Substitutions in an antibody Fv against a cystatin-A2-like protein from Comatulida

Target sequence: MAADIQTAEASMMMCTLTNTQESNNEIQSMMNEVRCKAEQAVGRSFTHYEATQFATQLVNGVNYFVKVRTEENNYIHMKIHKVFGGDVTFTCLVDNKAKSDEILYF

Starting Fv: VH: QVQLKESGPGLVAPSQSLSITCTVSGFSLTSNIVHWVRQPPGKGLEWLGVIFSNDYPDYNSALMSRVSISKDNSKSQVFLKMKSLQTDDTAMYYCARLYTGSDGVLLGMDYWGQGTSVTVSS VL: QAVVTQESALTTSPGETVTLTCRSSTGAVANAYYANWVQEKPDHLFTGLIGGTSIRLPGVPARFSGSLIGDKAALTITGAQTEDEAIYFCALVDHIRYVFGGGTKLTVL

Predicted complex (target, then binder):
Amino acid sequence: MAADIQTAEASMMMCTLTNTQESNNEIQSMMNEVRCKAEQAVGRSFTHYEATQFATQLVNGVNYFVKVRTEENNYIHMKIHKVFGGDVTFTCLVDNKAKSDEILYF
Amino acid sequence: QVQLKESGPGLVAPSQSLSITCTVSGFSLTSNIVHWVRQPPGKGLEWLGVIFSNDYPDYNSALMSRVSISKDNSKSQVFLKMKSLQTDDTAMYYCARLYTGSDGVLLGMDYWGQGTSVTVSS
Amino acid sequence: QAVVTQESALTTSPGETVTLTCRSSTGAVANAYYANWVQEKPDHLFTGLIGGTSIRLPGVPARFSGSLIGDKAALTITGAQTEDEAIYFCALVDHIRYVFGGGTKLTVL
């Protein structure tokens, strides 16, 4: 099975995230811009695409770690980056998350 | 060794413009971020703005109509310009480097200049 | 715009543990902000201590630590020293934009 995704470095980086916040229309609008890339990354089309929660990290721009409902009983955690004064880009995702899975640094 | 040094006009008349230069050494402006902060006499700190490594600036929303930040990477200089000065713009003006940690995380202002005094008086 | 509030003054003694706090008018610090801590010593000598709420900046003595306590950010000095007498500013950071508190004067007697 997949190796432990929580390392000592990942634990320290968790301290650089905000608390998890409830999604809103602004977050959903950003996530819509990268939906196609997320579907390409998992190799399937989503039947749902609802951002439910997120956390942020201050980098050269803002990283968003977003919990997204993709099916009735499946979630993904998506990482996207918004450039200061610029566009949103897709970074990566973790598939096959449950509703109760906490947003962690990845 | 990291250093920042501000140089400004000292005395400025009301309604005139201010230009302050921050000269940096020990790091490159192409890979580092610099902030501007001021401190009025006997008061706390007020953030003025930032310039990112890619030359994009951002500003305190209360001041953004009057403040401009730019830089010259090859001269290792960051510029603060401020127009329509009033007496309450009298302050010490500082530039400070933003420390960037692992994975590019922006953390806090580690090195500060010694500041330059600006007095706005007729 | 958020108002950032700090104690105006605190007094401690060498070897004591002292905690400075930082509060936002808009709610719990952790929900939307990162905290920074900056030290001002005489003749306008400013040094950054803590960024990212809890991360010590390079070269900062280990006696300085940052944390969250309830809805506030906190700076703790464990084993205060006489040279720690200074003014300590908190800043709350929202999408790179900084809002500073009024500063806490720490006296070490």

The site on this cystatin-like protein comprised Met13 to Gln21, the strands and loop from Thr56 to Tyr64, and Val83 to Gly85. Numbering is sequential along each chain; binder residues carry VH or VL, and unprefixed residues are the target's. Nothing was tested at the bench, so all structures and binding effects are predictions.

At the start, VH Leu106 paired its backbone with that of Leu58 and nestled against Leu58, Val59 and Phe84. VH Phe52, VH Tyr56 and VL Ile96 also met Phe84, while VL Tyr34 hydrogen-bonded to the backbone of Thr16, Thr56 and Leu58.

1. VH F52I, Y56L and L106S were predicted to impair binding. The mutant could not be placed reliably, so its contacts were unknown. Removing the rings beside Phe84 and putting a small polar residue against Leu58 and Val59 probably cost hydrophobic packing.

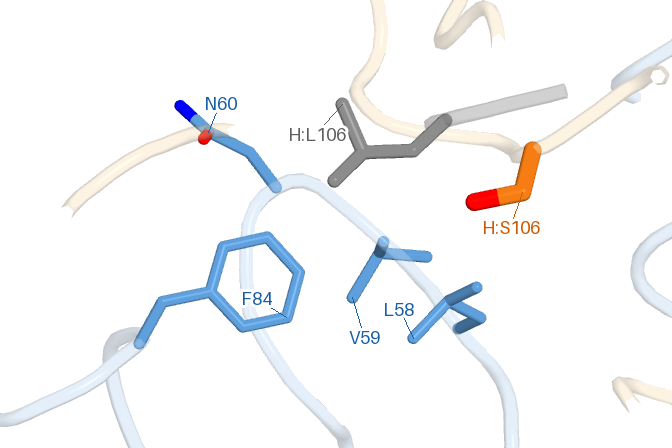
VH L106S with Leu58, Val59, Asn60 and Phe84, showing the old side chain in gray, the new in orange and target residues in blue. Throughout, dashed lines are the polar contacts of just the one model drawn; some don't hold up in repeat predictions, and the text doesn't count them.

2. With VH D103K, VH V105F and VL Y34K, the modelled interface deteriorated and no dependable pose emerged. VH Asp103 had touched Met13 and hydrogen-bonded to target Tyr105, while VH Val105 lay against Met13, Thr16 and Gln57. Charge reversal, crowding or loss of the VL Tyr34 bonds could each have contributed.

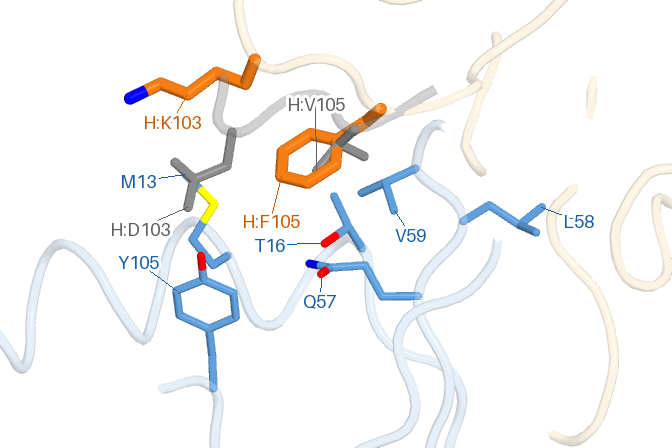
VH V105F and D103K near Met13, Thr16, Gln57 and target Tyr105.

3. VH S53L, Y56M and G104E left predicted binding about the same and were not kept. VH Leu53 gained packing against Asn60, VH Met56 gave up the tyrosine's contact with Phe84 and Gly85, and VH Glu104 stayed marginal. VL Tyr34 also shifted its contacts, so gains and losses may have cancelled.

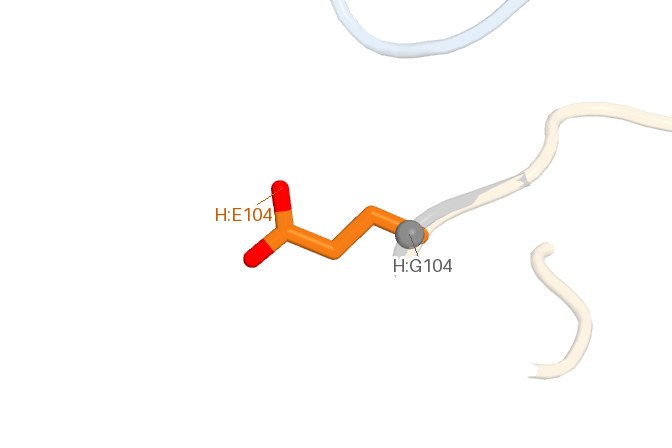
VH G104E, with no target residue near enough to draw.

4. Combining VH F52Q, S102G and L106F was predicted to impair binding, and the pose became uncertain. VH Ser102 had only grazed Met13. Likelier causes were a polar amide replacing the ring beside Phe84, or phenylalanine fitting poorly into the leucine's space.

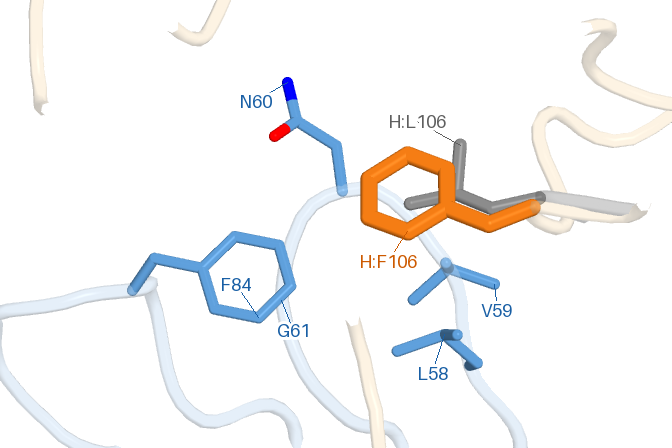
VH L106F overlaid on the earlier pose, near Leu58, Val59 and Phe84.

5. The modelled interface deteriorated with VH S53R, VH L106P and VL A30P, leaving no trustworthy placement. VH Leu106 and VL Ala30 had made backbone hydrogen bonds with Leu58 and Asn19, respectively. Proline lacks an amide hydrogen and restricts loop shape, so it may have disrupted either pairing.

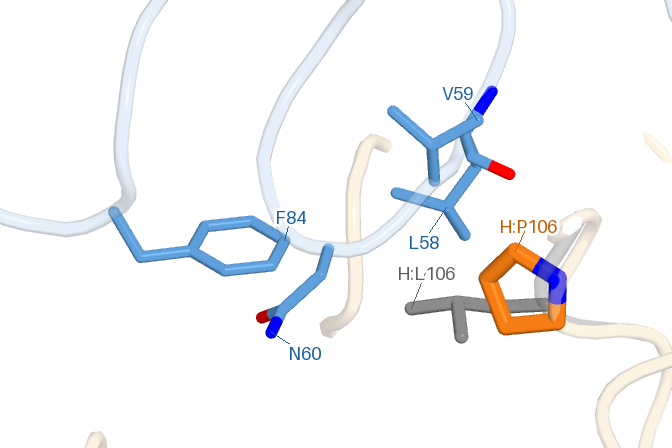
VH L106P overlaid on the earlier pose, beside Leu58, Val59 and Phe84.

6. VH F52L, D103S and L106T were also predicted to impair binding. With no reliable pose, only the old contacts offered clues: smaller side chains may have covered Phe84 and Leu58 less well, and serine may have fallen short of target Tyr105.

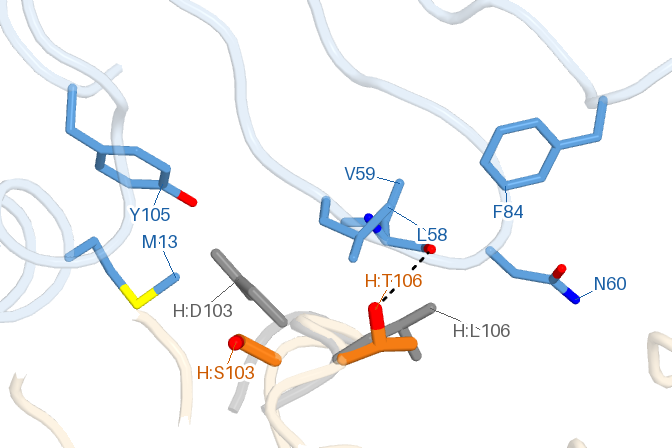
VH L106T and D103S with Met13, Leu58, Phe84 and target Tyr105.

7. VH F52W, VL Y34K and VL I96G were predicted to improve binding, and this mutant became the working design. VH Trp52 kept an aromatic face against Phe84, and VH Asn54 gained a hydrogen bond to that residue's backbone, although VH Leu106 and VL Gly96 no longer packed there. VL Lys34 traded the tyrosine's bonds for the backbone of Cys15 and Leu17, lying along Thr16 and Leu17. Lysine's ammonium group suits exposed carbonyls, but Y34K had also appeared in mutant 2, so it could not take the credit alone.

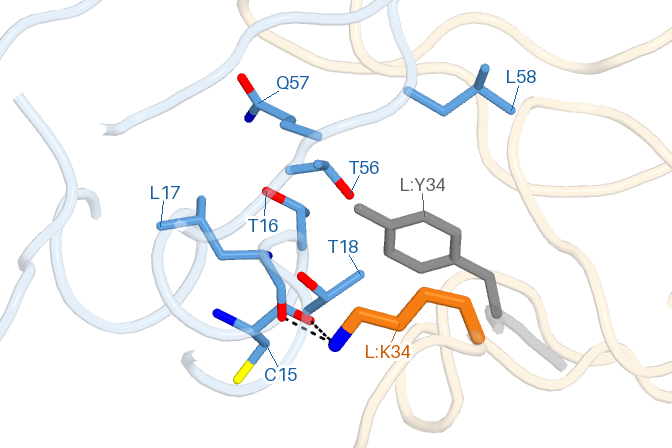
VL Y34K between Cys15 to Thr18 and Thr56 to Leu58.

8. Predicted binding hardly moved with VH Y56F, VL A30S and VL S54R, which were not carried forward. VH Phe56 still covered Phe84 and Gly85, suggesting that the hydroxyl was dispensable. VL Ser30 added hydrogen bonding to Asn19 and VL Arg54 reached Cys15, without a net benefit.

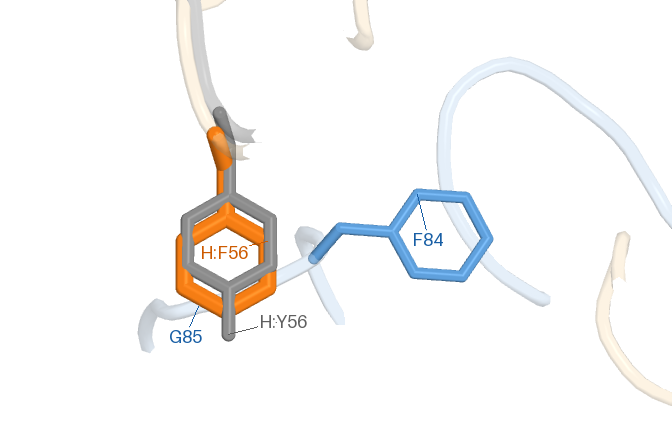
VH Y56F beside Phe84 and Gly85.

9. VH Y56D with VL N31Q was predicted to impair binding severely, and no credible pose was found. VL Asn31 had only skimmed Thr18, Asn19 and Gln21. Since mutant 3 had tolerated losing the VH Tyr56 ring, the trouble may have been a charge beside hydrophobic Phe84, or the longer VL side chain.

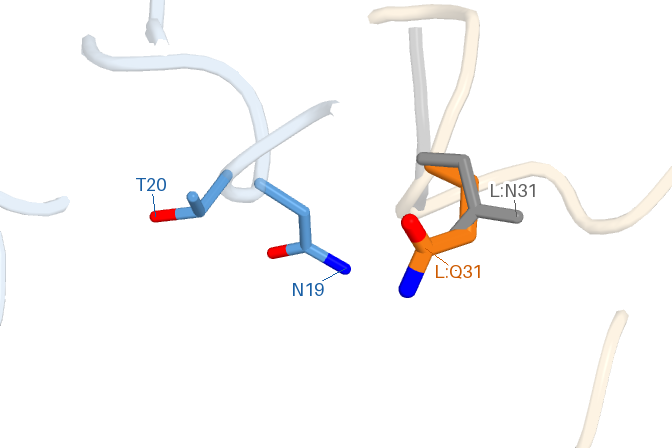
VL N31Q overlaid on the earlier pose, near Asn19 and Thr20.

10. The modelled interface deteriorated sharply with VH W52T, Y56D and L107T, and the binding geometry was unresolved. VH Leu107 had been peripheral, near Thr16. Exchanging the aromatic cover of Phe84 for small polar and charged groups was the more plausible cause.

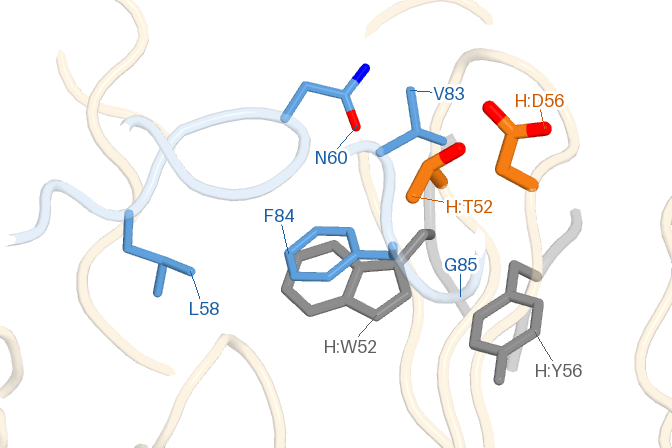
VH W52T and Y56D around Val83, Phe84 and Gly85.

11. VL N31H, I55V and G96L were predicted to impair binding greatly, with no convincing pose. The original residues had made only glancing contact, around Asn19, Thr16 and Leu58 respectively, so lost contacts explained little. Added bulk at VL 31 or 96 may have disturbed the loops.

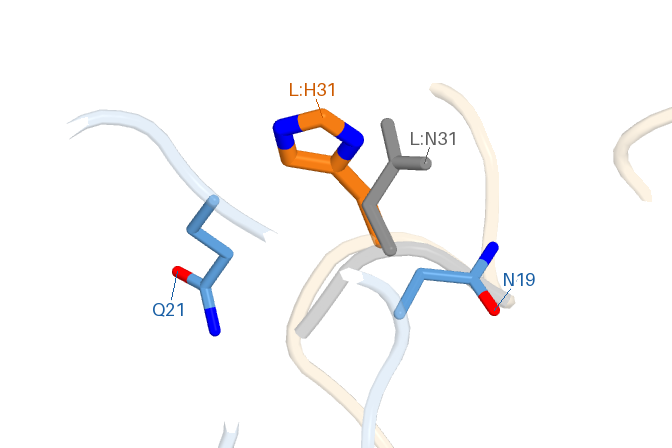
VL N31H near Asn19 and Gln21.

12. With VH S53N, VL K34N and VL H95A, the modelled interface deteriorated. VH Asn53 preserved a hydrogen bond to Asn60, but VL Asn34 lost the lysine's hold on Cys15 to Leu17. VL Ala95 gave up the histidine's packing against Val62 and its bond to Tyr64. Both VL replacements were probably too short.

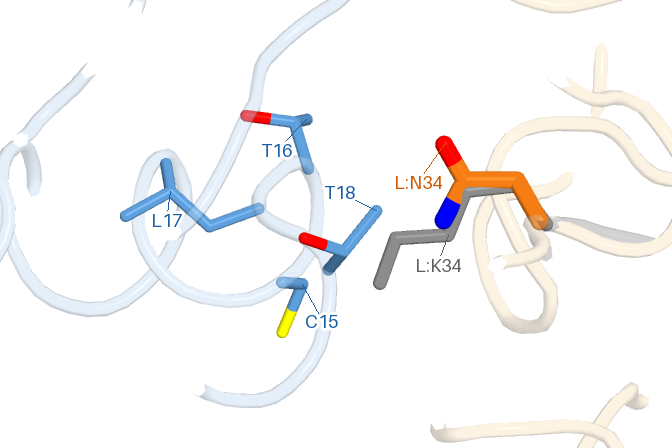
VL K34N alongside Cys15, Thr16, Leu17 and Thr18.

13. The modelled interface improved with VH G101D and VL N31G, and both entered the working design. VH 101 stayed off the target and VL 31 still only brushed it. Elsewhere, VH Leu106 regained Phe84 and VL Ile55 settled against Cys15. The benefit seemed indirect, perhaps through a change in loop conformation.

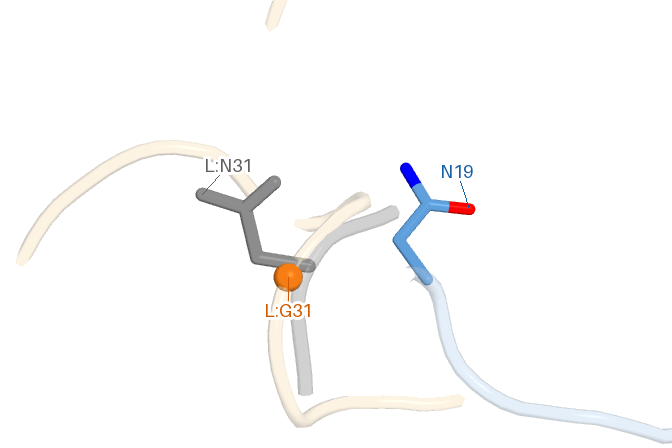
VL N31G next to Asn19.

14. VL G31R, A32L and G96R were predicted to impair binding substantially. VL Arg96 reached Phe84, but the packing just gained by VH Leu106 and VL Ile55 disappeared, as did the bond from VL His95 to Tyr64. VL Arg31 and VL Leu32 stayed marginal near Gln21. The larger side chains may have displaced more useful contacts.

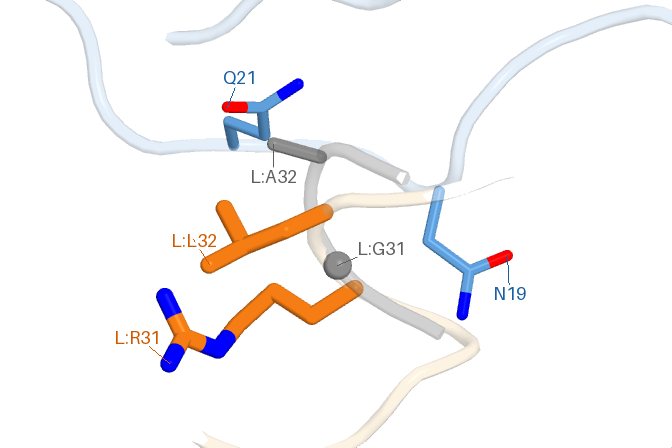
VL G31R and A32L near Asn19 and Gln21.

15. VH D103N, VH L106I and VL G31R made the modelled interface deteriorate. VH Asn103 still met Met13, and VL Arg31 remained peripheral. VH Ile106 kept the backbone bond and its packing against Leu58 and Val59 but lost Phe84, while VL Ile55 left Cys15. Either isoleucine's different branching or arginine's bulk could have been responsible.

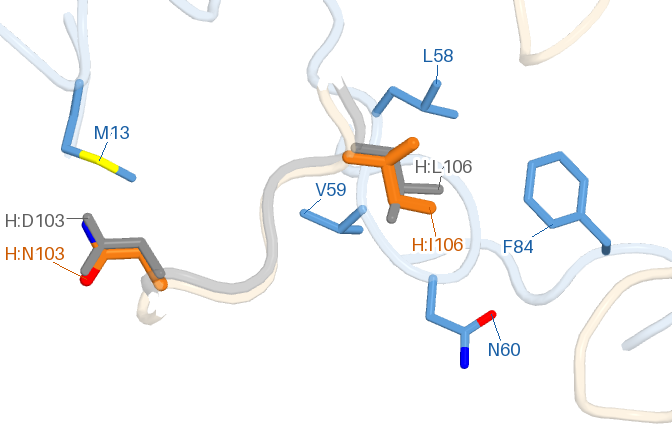
VH L106I and D103N with Met13, Leu58, Val59 and Phe84.

16. VH D58V, L98E and T100S were predicted to improve binding and joined the working design. None of these positions held a steady target contact before or after. VH Val105 picked up Gln57 while VH Leu106 let go of Phe84. That exchange did not clearly explain the gain, though the loops may have shifted.

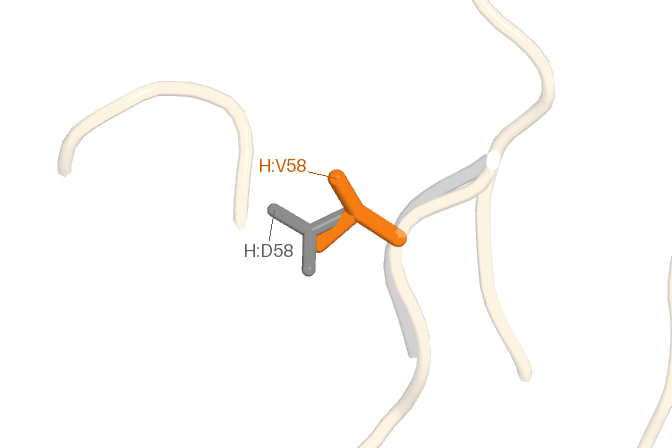
VH D58V, with no target residue within drawing distance.

17. VH D55G, VH S102D and VL D94Q left predicted binding essentially unchanged and were not adopted. Neither the old nor the new residues engaged the target consistently. VL His95 gained Phe84 and lost its bond to Tyr64, possibly an even trade.

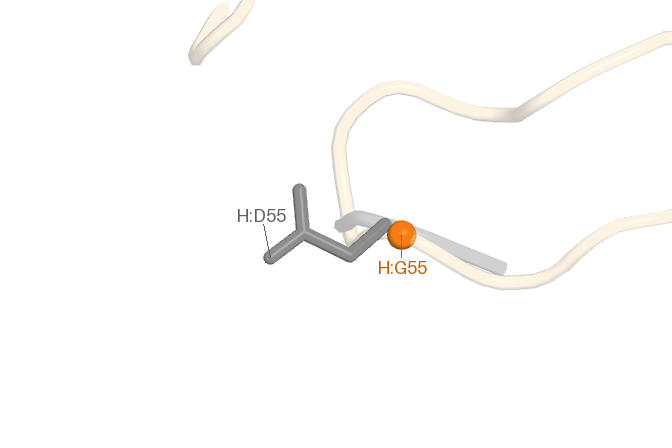
VH D55G, with no target residue close enough to show.

18. VH G104N, VH L106R and VL K34R were predicted to impair binding heavily, and the mutant had no reliable pose. VH Arg106 introduced charge where leucine had met Leu58 and Val59, and VH Asn104 replaced a flexible glycine nearby. VL Arg34 kept the positive charge, but its broader tip may not have fitted the Cys15 and Leu17 backbone.

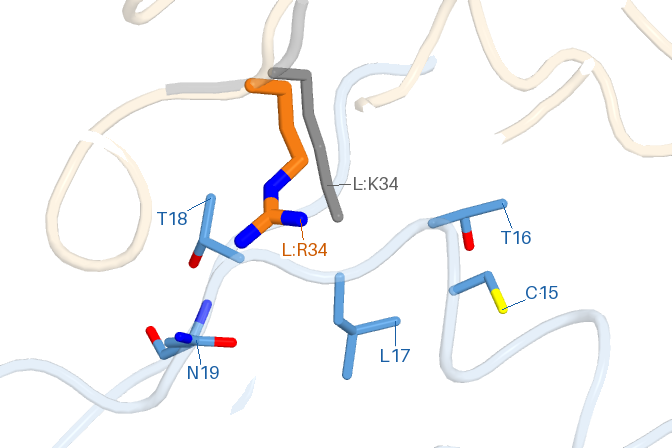
VL K34R along Cys15 to Asn19.

The best design was mutant 16, carrying VH F52W, D58V, L98E, T100S and G101D with VL N31G, Y34K and I96G. It was predicted to bind far better than the starting Fv, with moderate confidence in the modelled interface.

Final Fv: VH: QVQLKESGPGLVAPSQSLSITCTVSGFSLTSNIVHWVRQPPGKGLEWLGVIWSNDYPVYNSALMSRVSISKDNSKSQVFLKMKSLQTDDTAMYYCAREYSDSDGVLLGMDYWGQGTSVTVSS VL: QAVVTQESALTTSPGETVTLTCRSSTGAVAGAYKANWVQEKPDHLFTGLIGGTSIRLPGVPARFSGSLIGDKAALTITGAQTEDEAIYFCALVDHGRYVFGGGTKLTVL

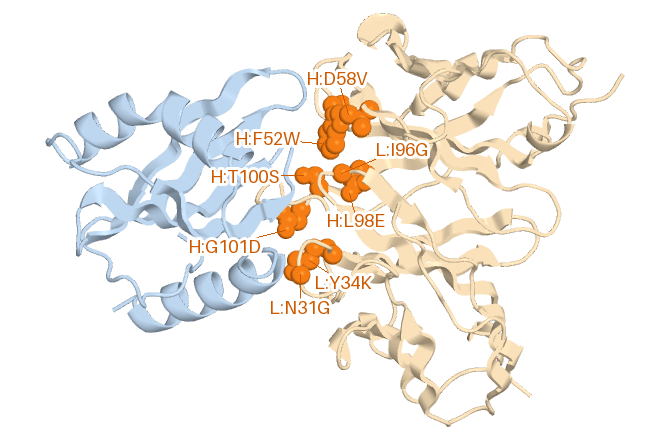
The final complex, with the target pale blue, the binder pale orange and side chains changed from the start as orange spheres.

Overall, the predictions favored hydrophobic cover for Leu58, Val59 and Phe84, supported by hydrogen bonds to the target's backbone. That meant leucine at VH 106, paired with the Leu58 backbone, and an aromatic residue at VH 52. Every mutant that abandoned either fared worse, although no substitution was tested alone. VH 56 accommodated tyrosine, phenylalanine or methionine. Around this core, VH Asp103 and VH Val105 covered Met13, Thr16 and Gln57, while the small polar VH Ser53 and VH Asn54 bonded to Asn60 and the Phe84 backbone.

In VL, the predictions favored lysine at 34 for the Cys15 and Leu17 backbone, histidine at 95 for Val62 and Tyr64, and glycine at 96. Small residues suited VL 30 and 31, whose backbones bonded to Asn19 in the final model. The models disfavored combinations containing aspartate at VH 56, proline at the backbone-pairing positions, larger residues at VL 31 or 96, or replacements for VL Lys34.